Client: The target is a branched-chain amino acid aminotransferase from candidate-phyla bacteria: MPLAFATHARYYRNGAPVIVTATRRTPPESVSPRAKVSNKMNHFQAEFEAKAADPDAFALMLDTDGNIAESSGSDFLFISNGVLRIPQRRTHLTGVSLLTAVELAEKLGLETDEGAFTQFDLYQAEEAMLTASTYCLLPVVKVNGLAVGDGTPGPIVGRLLQAWSELVGVDIVDQAFKRA

The starting nanobody is: QVQLVESGGGSVQAGGSLRLSCAASGYTSSLSIMGWFRQAPGKEREGVAALDTSSGSTYYADSVKGRFTVSLDNAKNTVYLQMNSLKPEDTALYYCAASVFKSRFWSDERLFLYWGQGTQVTVSA

Computed backbone of the complex, before any changes:
């Protein structure tokens, strides 16, 4: 059963909700090789917390300084004032899908800004999105039940998915619907 | 993959009517919005009309409201654009477009993943 594709198809169509969790991202410099199992538990706990509030939601974790860190198993990006905002990551966790998303955005002429951002910055966002290798990009339409932009998938994430599909030679969204 | 094929374009005098058709094939059940864009010479492509495939809600640019009607024949997977009271300003290459995204940005071409090749509409004074 291709459950992941059916789930991705619904998120492409409708956008995904996000819950900012009380569970914080464990700092990478405090993680030993054995504690990498507990790092997965940290993500799992955040995911449980988010699902308890909204069964459809992804978790968004803050770091211990209260800045936006990452979603469980994915990276979080948002658009404010026409600029792609890239929450500064602990360097050891930068993913290939994030680098691809940023590279595509720059090729499309979108200004980018990597830095420290808080929840306050999200409430003024025009669009938001998640990146991961499994789905490339998903539109994010709510944070803690509050709409991002007008609460529907936005045009920038749409254009980025189109560009990503061109890059890889596969219609990413169609593949999710076909295999659902 | 979704494919869109337009037909029904042509030349007509001002005040006349034309009906455009857009046949969709492939995995059409994924489509949330189907609609029409147009591009006049030297101008940017603009949204004309669109239809939400599940609710049947329709949307129109102000310049065509009251003159153009978009409709869907589910049995044929075909979207129509009925254009009445045509003006020379309606002269353009008309594109059918479709989106999987259930979005309120019906007139922003960046949300539309699938496009036809276009059909020419020419309205003479």

How does it sit?

Consultant: All structures and outcomes here are a model's predictions, not measurements. Numbering is sequential along each chain, not by antibody convention. The binder's CDR1 loop meets target Arg13, Phe177 and Lys178. CDR3 supplies most of the interface, nestling Phe101 among target Tyr12, Pro153, Gly158 and Leu161, and following the target's Asp150 loop into the next helix.

Client: Taking that as the template, what does Lys102→Phe do in CDR3?

Consultant: It ranks far lower. Lys102 lies against target Arg13, their backbones hydrogen-bonded; with phenylalanine, the binder has no reliable placement. This polar spot may prefer a flexible chain to a rigid ring.

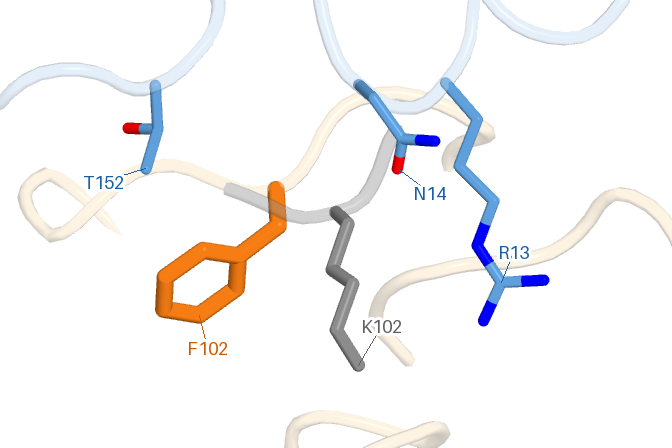
Lys102→Phe, old side chain gray and new orange, with target Arg13, Asn14 and Thr152 in blue. Here and below, any dashes link polar atoms that lie close in one sampled model; the description keeps to bonds found in a majority of the models.

Client: And Tyr27→Ile with Phe101→Asp?

Consultant: By the model, that is much less likely to bind, and its pose is uncertain. Tyr27 in CDR1 rested on target Lys178. Putting a charge in Phe101's largely nonpolar pocket is probably costly, though either change could be responsible.

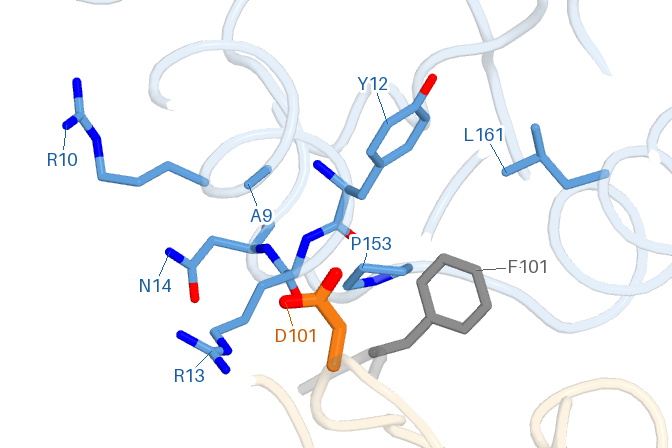
Phe101→Asp overlaid on the template's pose, near target Tyr12, Pro153 and Leu161.

Client: What about Tyr27→Ser and Ser32→Gly, both in CDR1?

Consultant: The modelled interface deteriorates sharply, leaving no trustworthy pose. The pair removes both the ring against target Lys178 and the serine that hydrogen-bonds to target Arg13. Glycine may also loosen the loop.

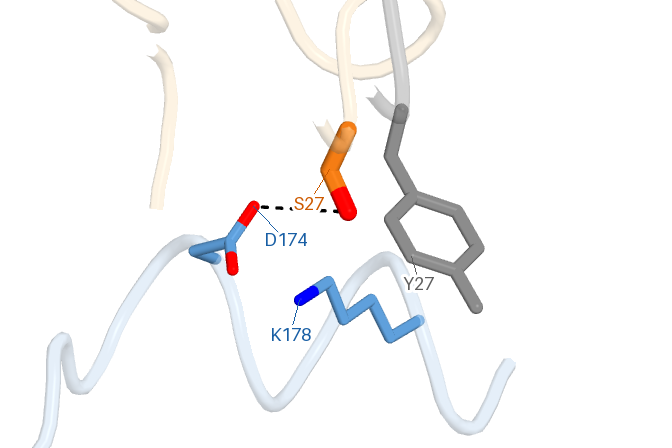
Tyr27→Ser beside target Asp174 and Lys178.

Client: How do Lys102→Arg and Leu111→Val fare?

Consultant: They rank higher and join the template. Arg102 keeps the backbone bond and packing with target Arg13, despite their like charges. Val111 settles against target Pro155, which leucine only grazed, although binder Arg110 loses its backbone bond to target Arg159. Snugger packing may help, but this round cannot separate the changes.

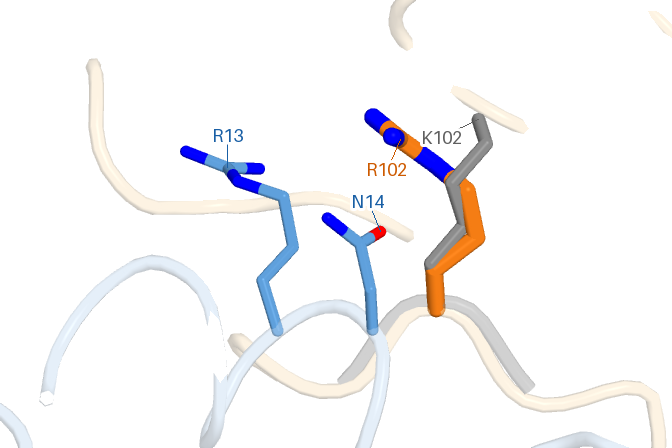
Lys102→Arg beside target Arg13 and Asn14.

Client: Next, Ser32→Glu with Asp108→Asn?

Consultant: That ranks much lower, with no dependable pose. Ser32 bonded to target Arg13, and Asp108 in CDR3 leaned on target Pro155. Glutamate could complement arginine but may be too long here; losing Asp108's charge might also matter.

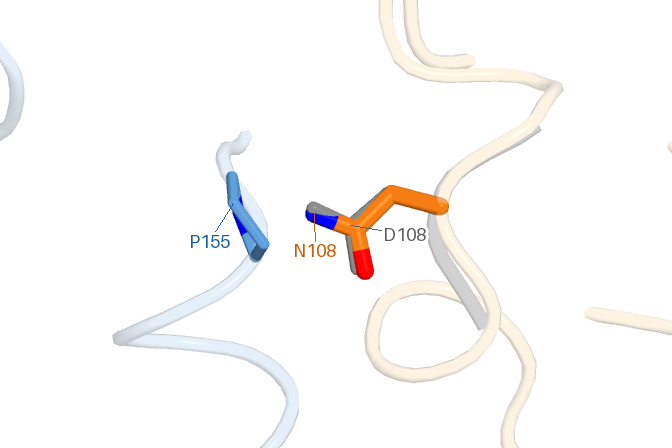
Asp108→Asn overlaid on the template's pose, beside target Pro155.

Client: What happens with Tyr27→Pro and Phe101→Ile?

Consultant: Binding becomes far less likely, by the model, which cannot settle on a placement. In this template, Tyr27 touches target Phe177 and Lys178 and hydrogen-bonds to the former's backbone. Proline cannot donate that bond, and isoleucine, though hydrophobic, may fill Phe101's pocket poorly.

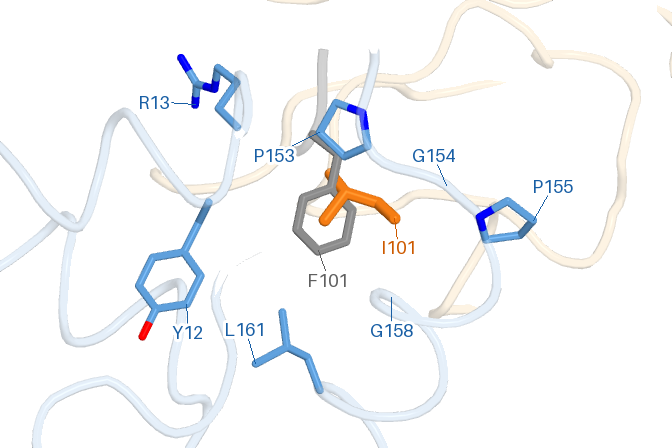
Phe101→Ile among target Tyr12, Pro153, Gly158 and Leu161.

Client: And Ser103→Thr alone, in CDR3?

Consultant: The modelled interface improves, so the template takes it. Threonine preserves serine's hydrogen bond to the backbone of target Pro153, while binder Arg102 gains one to target Asn14. The branched side chain may steady the loop.

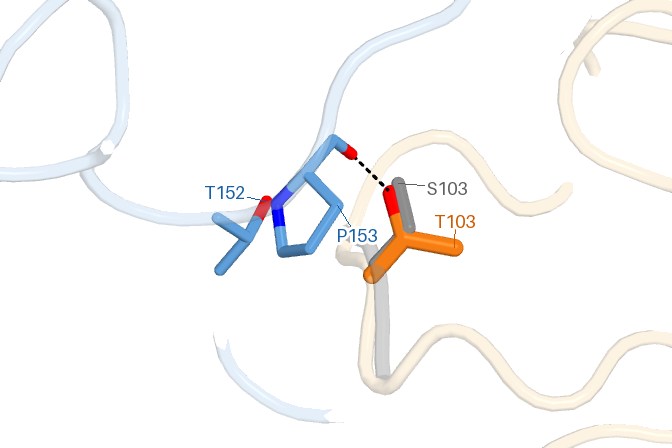
Ser103→Thr beside target Thr152 and Pro153.

Client: What of Ser30→Asp with Tyr114→Asp?

Consultant: It ranks far lower, and its position is unclear. Ser30 in CDR1 contacted target Arg13 and Phe177, while Tyr114 in CDR3 lay against target Asp171 and hydrogen-bonded to it. The new carboxylates plausibly meet repulsion from target Asp171 and Asp174.

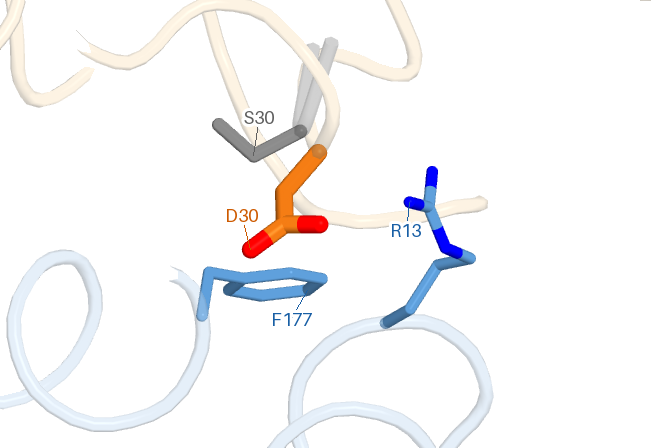
Ser30→Asp overlaid on the template's pose, near target Arg13 and Phe177.

Client: How about Val100→Ile and Arg104→Asn in CDR3?

Consultant: The pair ranks lower. Isoleucine touches target Val173 and Phe177 just as valine did. Asn104 still hydrogen-bonds to target Asp150 and Thr152 but lacks arginine's packing on the latter, and binder Arg102 loses its bond to target Asn14. Those losses may explain the drop.

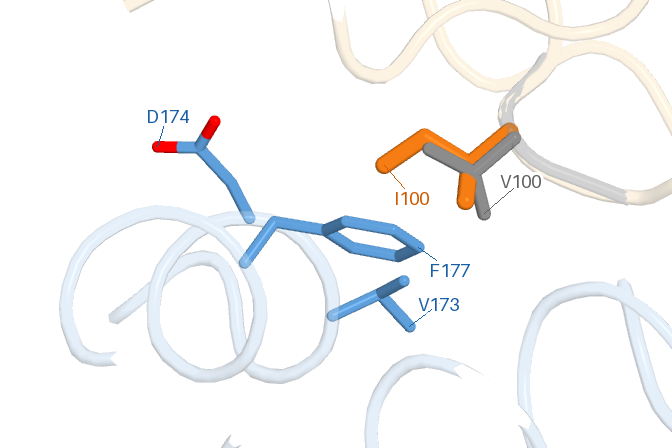
Val100→Ile beside target Val173, Asp174 and Phe177.

Client: What does Ser54→Arg do in CDR2?

Consultant: It makes the design less likely to bind, by the model. Serine had no consistent target contact. Arginine brings positive charge near target Arg13, while binder Arg102's charge moves away and its bond to target Asn14 disappears. Repulsion is a reasonable inference.

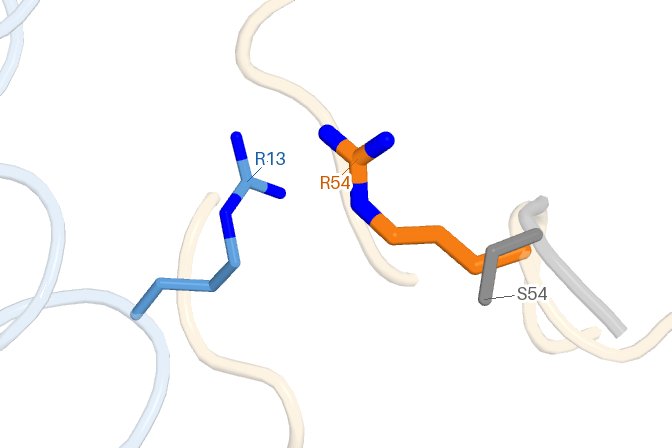
Ser54→Arg near target Arg13.

Client: And Arg102→Ala together with Thr103→Gln?

Consultant: The modelled interface deteriorates badly, and no convincing pose emerges. Alanine lacks arginine's reach along target Arg13 and Asn14, and glutamine may be too long to reproduce threonine's bond to target Pro153.

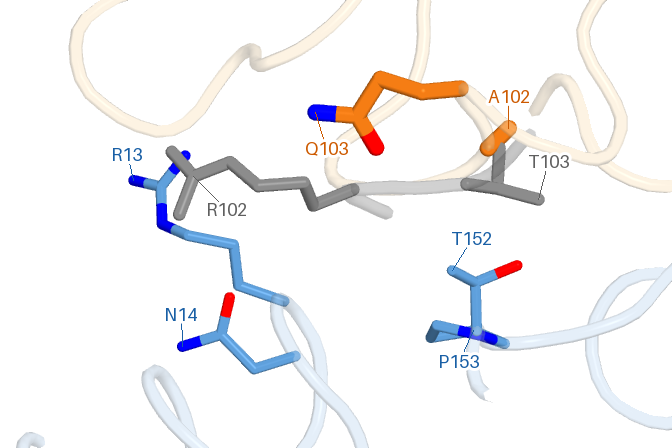
Arg102→Ala and Thr103→Gln overlaid on the template's pose, near target Arg13, Asn14 and Pro153.

Client: What comes of Ser32→Thr with Thr103→Asp?

Consultant: It ranks far lower and docks differently. The hydrogen bonds to target Arg13 and Pro153 vanish; Thr32 instead brushes target Gly109, and Asp103 forms a salt bridge with target Arg159. That new pairing apparently cannot make up for the lost arrangement.

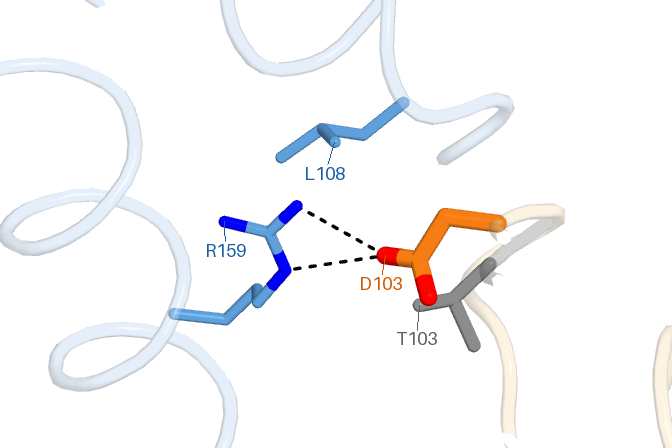
Thr103→Asp near target Leu108 and Arg159, with the old binder overlaid on the new pose.

Client: How do Ser30→Arg and Leu113→Phe fare?

Consultant: By the model, this design is more likely to bind, and it becomes the template. Arg30 keeps serine's contacts and adds a salt bridge to target Asp174. Phe113 in CDR3 retains leucine's packing on target Gln162 and Val173 and reaches Leu161 too, while binder Phe101 picks up target Pro139. Together these seem to outweigh reduced packing by binder Tyr27 and Tyr114 and the loss of Phe112's backbone bond to target Gln162.

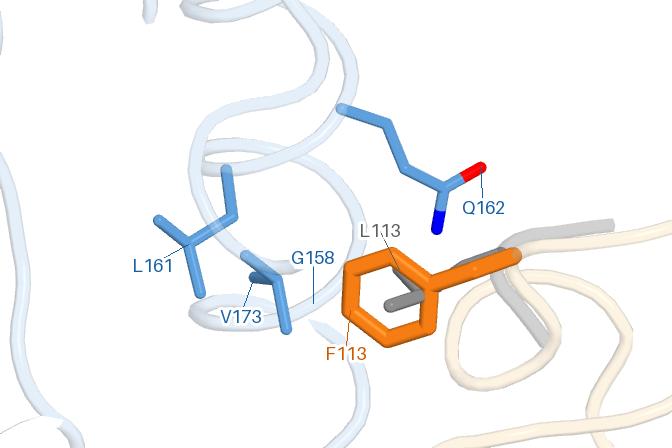
Leu113→Phe among target Leu161, Gln162 and Val173.

Client: Then Arg30→Glu with Val100→Leu?

Consultant: The modelled interface deteriorates. Glu30 still contacts target Arg13 and Phe177 but forfeits the salt bridge. Leu100 keeps valine's partners, yet binder Phe113 slips off target Leu161. Charge reversal, extra bulk or both could be the cause.

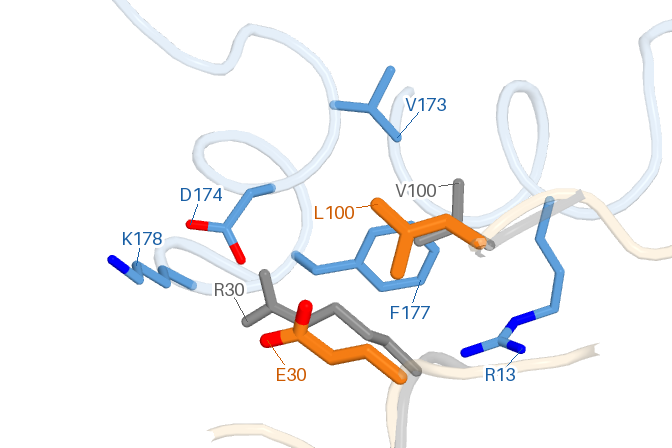
Arg30→Glu and Val100→Leu near target Arg13, Val173, Asp174 and Phe177.

Client: What about Thr103→Asn and Tyr114→Glu?

Consultant: They rank much lower, without a reliable pose. Asparagine may not fit threonine's bond to target Pro153, and glutamate replaces a hydrogen-bond partner of target Asp171 with a potentially repulsive charge.

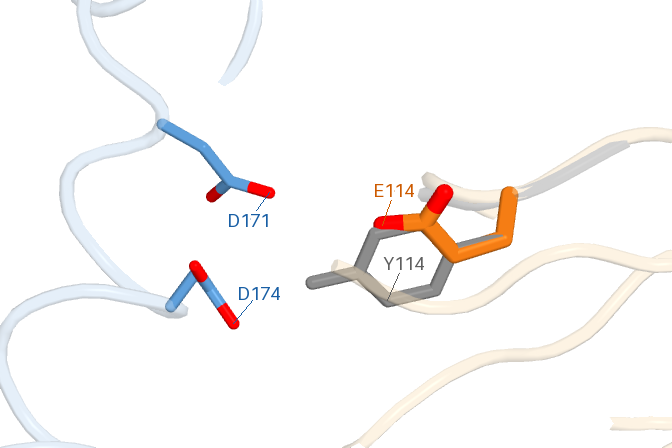
Tyr114→Glu overlaid on the template's pose, near target Asp171 and Asp174.

Client: And Arg104→Lys?

Consultant: The ranking is essentially unchanged, so the template keeps arginine. Lysine preserves the packing and backbone bond with target Thr152 but leaves target Asp150, while binder Tyr114 regains packing on target Asp171. Either long, basic side chain seems acceptable.

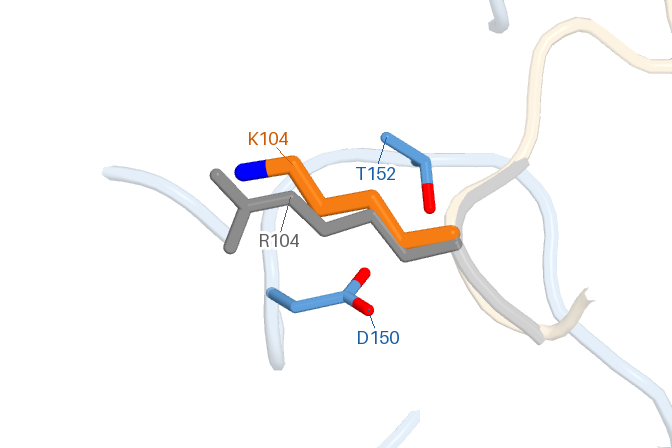
Arg104→Lys beside target Asp150 and Thr152.

Client: Which design is best overall?

Consultant: The one carrying Ser30→Arg, Lys102→Arg, Ser103→Thr, Leu111→Val and Leu113→Phe. It ranks far higher than the start, with a confidently predicted interface: QVQLVESGGGSVQAGGSLRLSCAASGYTSRLSIMGWFRQAPGKEREGVAALDTSSGSTYYADSVKGRFTVSLDNAKNTVYLQMNSLKPEDTALYYCAASVFRTRFWSDERVFFYWGQGTQVTVSA

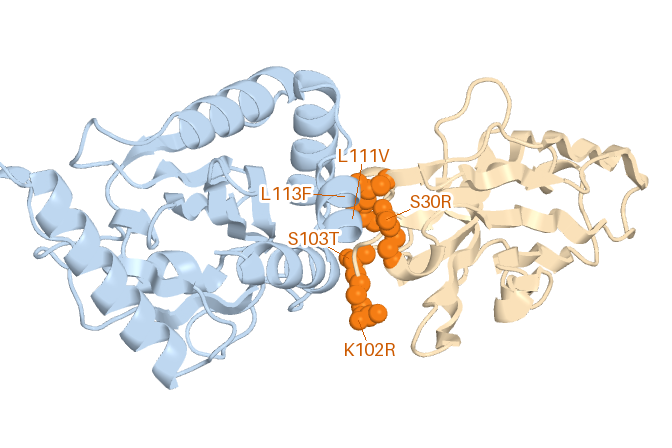
The final complex, target pale blue and binder pale orange, with side chains that differ from the start as orange spheres.

Client: So what does this target want from a binder?

Consultant: The predictions favor a hydrophobic CDR3 core: Phe101 and Phe113 around target Leu161, compact Val100 against target Val173 and Phe177, and Val111 on target Pro155. Around it, they favor threonine at 103 bonding to the target's backbone, and long, basic side chains at 30, 102 and 104, facing target Asp174, Asn14 and Thr152 respectively. Binder Tyr27, Ser32 and Tyr114 look worth keeping.

They disfavor acidic residues at binder positions 30, 32, 101, 103 and 114, phenylalanine at 102, and arginine at 54. Only positions 54, 102, 103 and 104 have single-change evidence, so preferences drawn from paired changes are more tentative.